Target, the GIN domain-containing putative auto-transporter adhesin head protein from Imperialibacter: MKSIGLFLLFSLPLFSAGYAQNAMVSEYRDLRPFSAIYARGGIDVYIKQNDSTTTLVEGTLQEMKYLMTEVVEDVLYIYYSDKRLKDGRNRKGRVYITIPTIAGIKSRGGSDVYGEGIFKLDEIELIATGGSDIRMAVAAKKLVANSSGGADIILSGETDFFKAEASGGSDINAHDLKVKRAELQAGGGADIHISFVEELSAEVHGGADISYRGTPDKVYVVQKGGGDVKRRN

Starting design, a 76-residue minibinder: MSRIEELKRQMREVREKIKELVGMDPDGGDAWFGDPTAKGMVPPEKIDPSVDKEKLEEYKKEFRRLREEFEEEIDK

Predicted starting complex, target first:
Amino acid sequence: MKSIGLFLLFSLPLFSAGYAQNAMVSEYRDLRPFSAIYARGGIDVYIKQNDSTTTLVEGTLQEMKYLMTEVVEDVLYIYYSDKRLKDGRNRKGRVYITIPTIAGIKSRGGSDVYGEGIFKLDEIELIATGGSDIRMAVAAKKLVANSSGGADIILSGETDFFKAEASGGSDINAHDLKVKRAELQAGGGADIHISFVEELSAEVHGGADISYRGTPDKVYVVQKGGGDVKRRN
Amino acid sequence: MSRIEELKRQMREVREKIKELVGMDPDGGDAWFGDPTAKGMVPPEKIDPSVDKEKLEEYKKEFRRLREEFEEEIDK
Repeated sequence: MKSIGLFLLFSLPLFSAGYAQNAMVSEYRDLRPFSAIYARGGIDVYIKQNDSTTTLVEGTLQEMKYLMTEVVEDVLYIYYSDKRLKDGRNRKGRVYITIPTIAGIKSRGGSDVYGEGIFKLDEIELIATGGSDIRMAVAAKKLVANSSGGADIILSGETDFFKAEASGGSDINAHDLKVKRAELQAGGGADIHISFVEELSAEVHGGADISYRGTPDKVYVVQKGGGDVKRRN
Repeated sequence: MSRIEELKRQMREVREKIKELVGMDPDGGDAWFGDPTAKGMVPPEKIDPSVDKEKLEEYKKEFRRLREEFEEEIDK
């Protein structure tokens, strides 16, 4: 039955072609050196501290040529070059990075950044905006965190100096972060949470909240508007 | 030259001006971080006191402006 078999063969190739376009693939990117990362467009980043730098990109076959990893002036930009991929359809991009040191991470547009293990650093700045999250454990002399627009930053480990600013509906959760000196600012409806701090300077605006635990040696508070700085426990 | 390529070129030019002014290779940290207390392209403790600090801040502002335009361009 050549006619029936031919009809069925046409159906099978169309179905198989659809699956091939959605197949997950990966490739290493050979990149110039960088000390900071900017991720956007819903591409998630997994980063680990290691003696060598590697960048592995994972995504569907359809999206791989549009998933950009571009080093510009010491910053790795991770984004989609095709506007159709920016709305999240058929978007499964992930980037896995190992790097000896990192000085900055910025996420935007629903891209999340997850640090694996404890990063031993001199200084690092973290910026999360637009519903993007950053989760990281550090042992650093200085840690700077900025969140806005519904983004969350989750921090653990230890630092000598912690500076944090949260605005919009964003959160900075430093409950598991051990800090000598903290300077915190929260505005809008944002929240900042800290537990293990020796010296705390906290400023709140609007309806924002800063909560702290324990008994710091020094606490300085500025409250403007209806927001609160509260001791828990 | 596309808009993106022109912005990259301009950023390289400003980075070279900073390097000439301070006598060391700047890193990218301060270039897109807004916090003046963060480790920057040129850490304050490493700057020779004779360096024109006003010119340095002018170059840093221009570099940040160019990078911000580049970031907006890749989002289009």

The site lay across the target's strands and adjoining loops. The binder's first helix faced the acidic target residues Glu70 and Glu73, and its long loop reached across target Ala36 and Gly104 toward Glu125 and Lys142. Its second helix lay along target Val72, Tyr77 and Tyr38, ending near Arg40 and Lys86. Nothing was measured at the bench: every structure and outcome here came from a prediction model.

The first mutant changed binder phenylalanine 63 to tyrosine, and it ranked far lower than the start. In the second helix, Phe63 had rested against target Glu73, whereas Tyr63 only grazed it, and binder Met11 lost its contact with the same glutamate. The added hydroxyl may have been hard to accommodate there. The starting design remained the current lead.

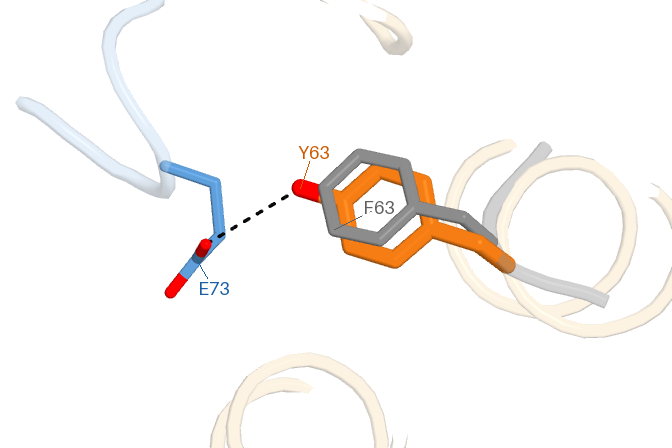
Phenylalanine 63 to tyrosine beside target Glu73, with the old side chain gray, the new one orange and target residues blue. Here and below, any dashes link polar atoms that lie close in one sampled model; a bond that most other predictions lack is treated as absent in the text.

With binder glycine 28 changed to proline, predicted affinity rose. This loop position had only brushed target Ser35 and Asp74, but proline settled against Glu73 and Asp74, and binder Arg15 also gained packing against target Glu73. Proline offers a nonpolar ring and restricts the backbone, so it plausibly steadied the loop against this turn of the target. The mutant became the current lead.

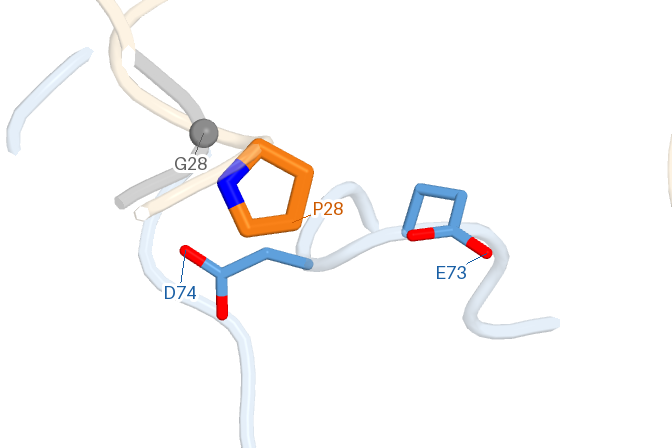
Glycine 28 to proline, with target Glu73 and Asp74.

Changing binder proline 28 to lysine made the design far less likely to bind, by the model. The contacts with target Glu73 and Asp74 disappeared, and lysine found no lasting partner despite those acidic neighbors. This suggested that shape and rigidity mattered more here than complementary charge. Pro28 stayed.

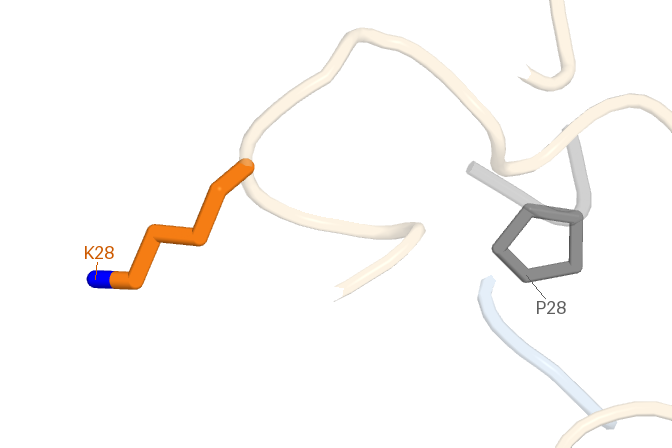
Proline 28 to lysine, with the old binder laid onto the new pose.

Binder aspartate 30 to alanine left the ranking about where it was. Neither side chain made a consistent contact with the target from this loop position, so removing the carboxylate apparently changed little in this setting. The current lead kept Asp30.

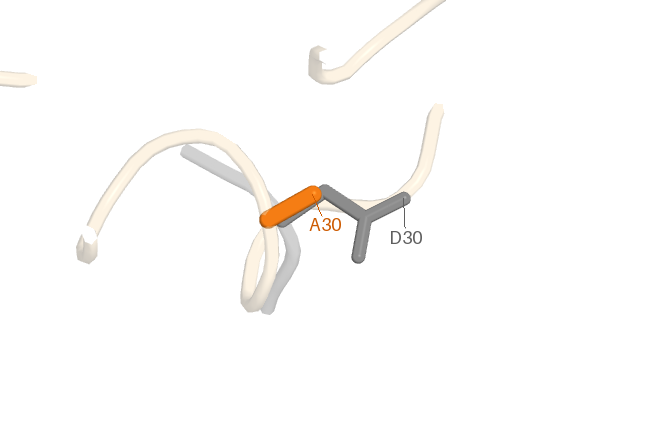
Aspartate 30 to alanine, with no target residue close enough to draw.

When binder arginine 15 was changed to lysine, predicted affinity held about level. From the first helix, both residues lay against target Glu73 and formed a salt bridge with it. A long, positively charged side chain seemed sufficient, with no special need for arginine's guanidinium group. The edit was not carried forward.

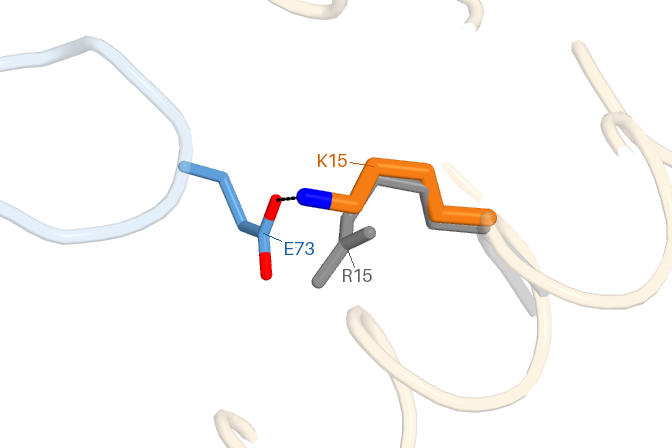
Arginine 15 to lysine, next to target Glu73.

A double mutant, binder arginine 15 to histidine and arginine 67 to tyrosine, ranked far below the current lead. Arg15 had supplied a salt bridge to target Glu73. Arg67, in the second helix, had touched target Val75 and hydrogen-bonded to Tyr77 and the backbone of Val72 and Glu73. The model could not place this mutant reliably, so its new contacts were unknown. Replacing two long, charged donors with rings may have broken those links, but neither edit could be blamed individually. Both arginines were retained.

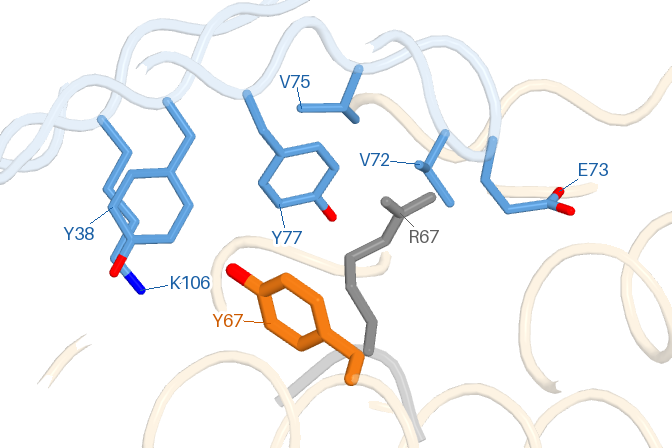
Arginine 67 to tyrosine, among target Tyr38, Val72, Glu73, Val75, Tyr77 and Lys106.

Binder alanine 38 to leucine made the design more likely to bind, by the model. Alanine had made no lasting contact from the loop, while leucine reached target Glu123, Glu125, Lys142 and Val144. The larger side chain probably covered the valine and the nonpolar stems of the charged residues. Other contacts shifted too: binder Arg15 gained a salt bridge to target Asp74, and binder Pro28 slipped off target Glu73. This mutant took over as the current lead.

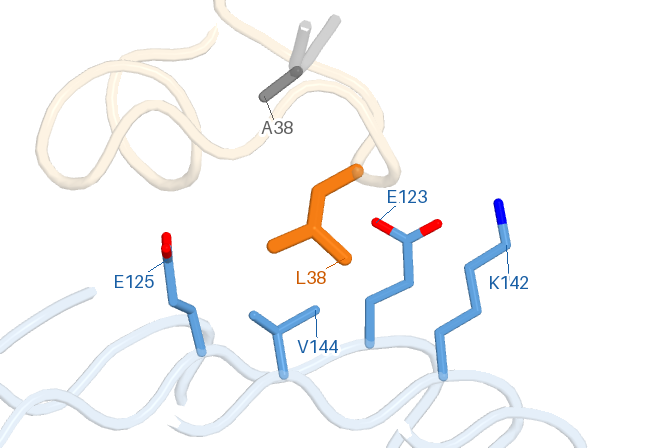
Alanine 38 to leucine near target Glu123, Glu125, Lys142 and Val144, with the old binder laid onto the new pose.

Binder methionine 11 to tyrosine was paired with aspartate 75 to tryptophan, and predicted affinity fell sharply. In the first helix, Tyr11 kept methionine's contact with target Glu73, added Val72 and hydrogen-bonded to Tyr77. At the end of the second helix, Trp75 lay against target Arg40, Gly41 and Lys86, but gave up aspartate's salt bridges to Arg40 and Arg108 and its hydrogen bond to Tyr38. Binder Arg67 also lost its hydrogen bonds to the target. The added packing apparently could not repay these polar losses, though the two edits were not separated. Both were dropped.

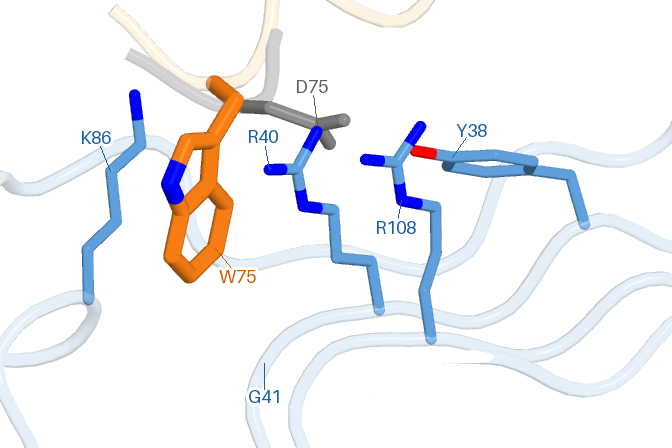
Aspartate 75 to tryptophan, with target Tyr38, Arg40, Gly41, Lys86 and Arg108.

The mutant taking the binder's own glutamate 73 to valine ranked about level with the current lead. This second-helix position had no persistent target contact with either residue, which fit its indifference to the loss of charge. The glutamate was kept.

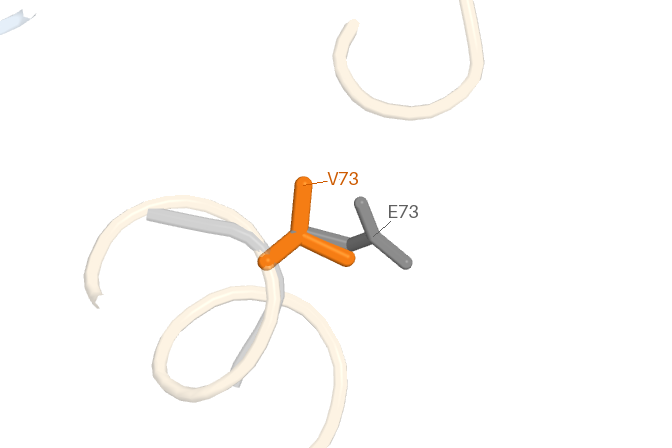
Binder glutamate 73 to valine, with no target residue near enough to show.

After binder lysine 8 was changed to isoleucine, the design ranked lower. Isoleucine preserved this first-helix position's packing against target Val72 but could not replace the salt bridge to Glu70. Along the helix, binder Arg12 gained a bridge to target Glu73, while binder Arg15 lost its bridge to target Asp74. Lysine's charged tip therefore seemed to contribute beyond its nonpolar stem, and Lys8 stayed.

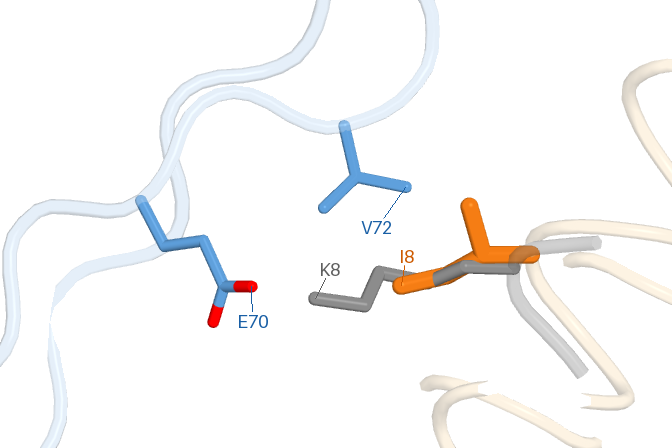
Lysine 8 to isoleucine, beside target Glu70 and Val72.

Binder proline 28 to serine brought a large fall in predicted affinity. Serine lost proline's contact with target Asp74, and the binder shifted on the target, separating binder Trp32 from target Val75 and binder Phe33 from target Gly104. With glycine, lysine and serine all ranking below proline, the likeliest reading was that its ring helped position the loop. The current lead was unchanged.

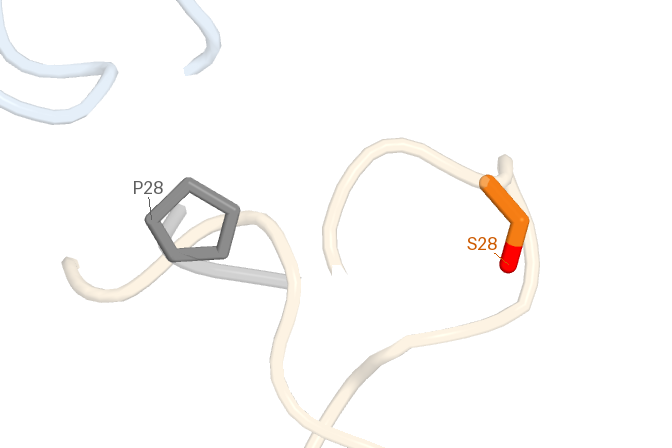
Proline 28 to serine, with the old binder superposed on the new pose.

Two neighboring loop edits, binder tryptophan 32 to phenylalanine and phenylalanine 33 to serine, together ranked higher. Trp32 had touched target Ala36, Asp74 and Val75, while Phe33 had covered target Ala36, Gly104, Lys106, Glu125 and Ile127. The new Phe32 took over much of both surfaces, contacting target Ala36, Val75, Gly104, Ile105, Lys106 and Ile127. Both new residues made backbone hydrogen bonds with target Glu125, and Ser33 added a further hydrogen bond to it. One ring beside a small polar residue may have fit better than adjacent bulky rings, although the credit belonged to the pair. Both edits entered the current lead.

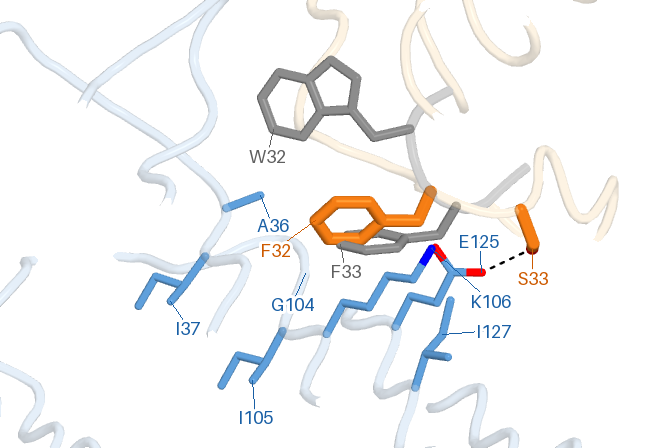
Tryptophan 32 to phenylalanine and phenylalanine 33 to serine, with target Ala36, Ile37, Gly104, Ile105, Lys106, Glu125 and Ile127.

Returning binder phenylalanine 32 to tryptophan left the design about as likely to bind, by the model. Tryptophan covered the same patch, also reached target Ile37, and kept the backbone hydrogen bond to target Glu125. Either ring thus served beside Ser33, which pointed to the serine edit as the main source of the preceding gain. Phe32 was retained.

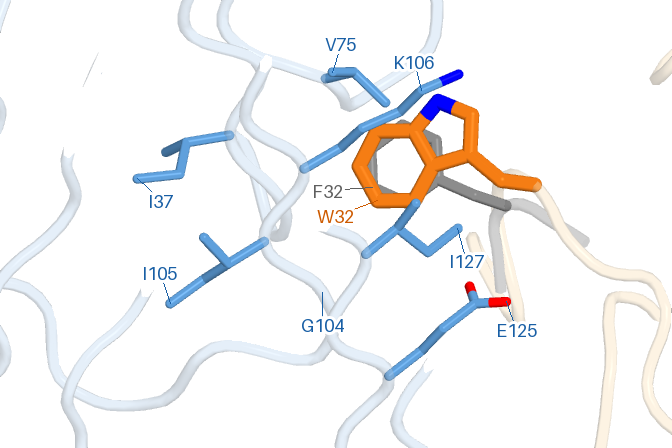
Phenylalanine 32 to tryptophan, among target Ile37, Val75, Gly104, Ile105, Lys106, Glu125 and Ile127.

Binder aspartate 30 to alanine was tried again on the current lead, and this time predicted affinity rose. Both residues only skimmed target Ser35 and Ala103, and the sole addition elsewhere put binder Arg12 near the like-charged target Arg32, so the contacts did not explain the gain. The loop edits made since the earlier attempt may have left a carboxylate less welcome here. Ala30 was carried forward.

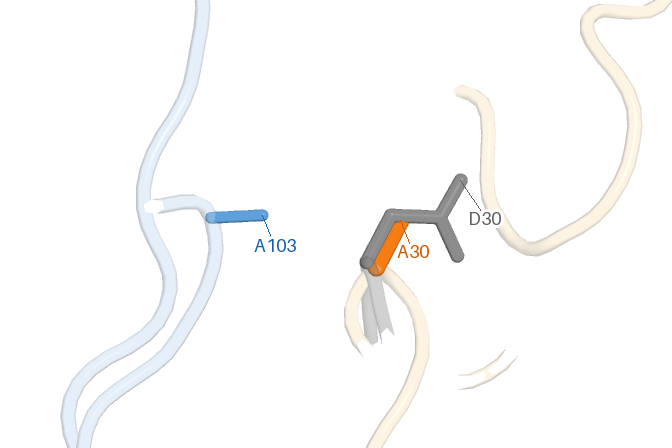
Aspartate 30 to alanine, near target Ala103.

Changing binder glutamate 72 to phenylalanine made no appreciable difference to the ranking. The glutamate had formed a salt bridge from the second helix to target Arg108, and phenylalanine found no stable partner. That bridge apparently contributed little, as is common for solvent-exposed ion pairs. The edit was not kept.

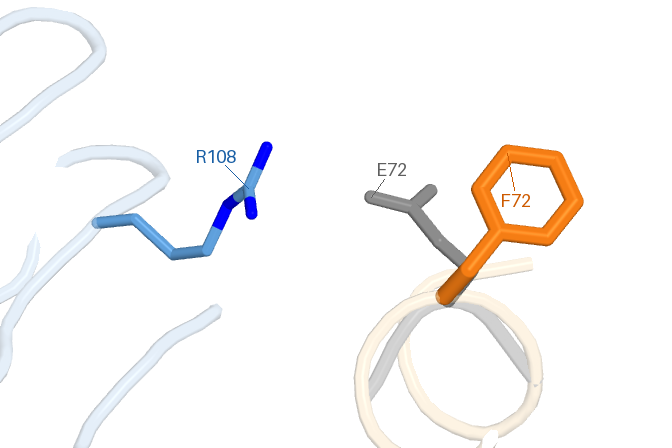
Binder glutamate 72 to phenylalanine, with target Arg108.

The best design overall combined glycine 28 to proline, aspartate 30 to alanine, tryptophan 32 to phenylalanine, phenylalanine 33 to serine and alanine 38 to leucine, all in the binder's loop. It ranked far higher than the start, and its interface was predicted with confidence.

Final design: MSRIEELKRQMREVREKIKELVGMDPDPGAAFSGDPTLKGMVPPEKIDPSVDKEKLEEYKKEFRRLREEFEEEIDK

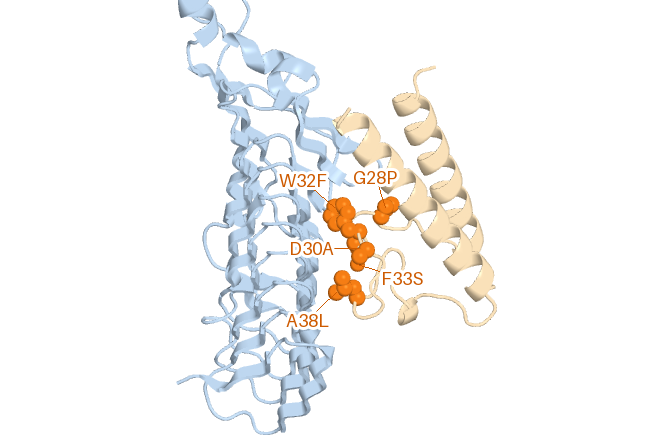
The whole final complex, with the target pale blue, the binder pale orange and side chains that differ from the start as orange spheres.

For this target, the predictions favored a loop with rigid proline at binder position 28, against target Glu73 and Asp74, and phenylalanine or tryptophan at 32, over the patch around target Ala36, Val75 and Gly104. They also favored small, polar serine at binder position 33 to hydrogen-bond with target Glu125, and nonpolar leucine at 38 to reach target Val144. Alanine at binder position 30 helped only in the remodeled loop.

On the helices, the predictions favored positive charge facing the target's acids: lysine at binder position 8 for target Glu70, and arginine or lysine at 15 for target Glu73. Binder Phe70 and Ile74 covered the surface around target Tyr77, and binder Glu71 paired with target Lys106, though none of these was varied. Binder Asp75 paired with target Arg40, while binder positions 72 and 73 tolerated the nonpolar replacements tried. By the model, the binder residues to avoid were tyrosine at 63, isoleucine at 8, and glycine, lysine or serine at 28, along with two combinations judged only as pairs: His15 with Tyr67, and Tyr11 with Trp75.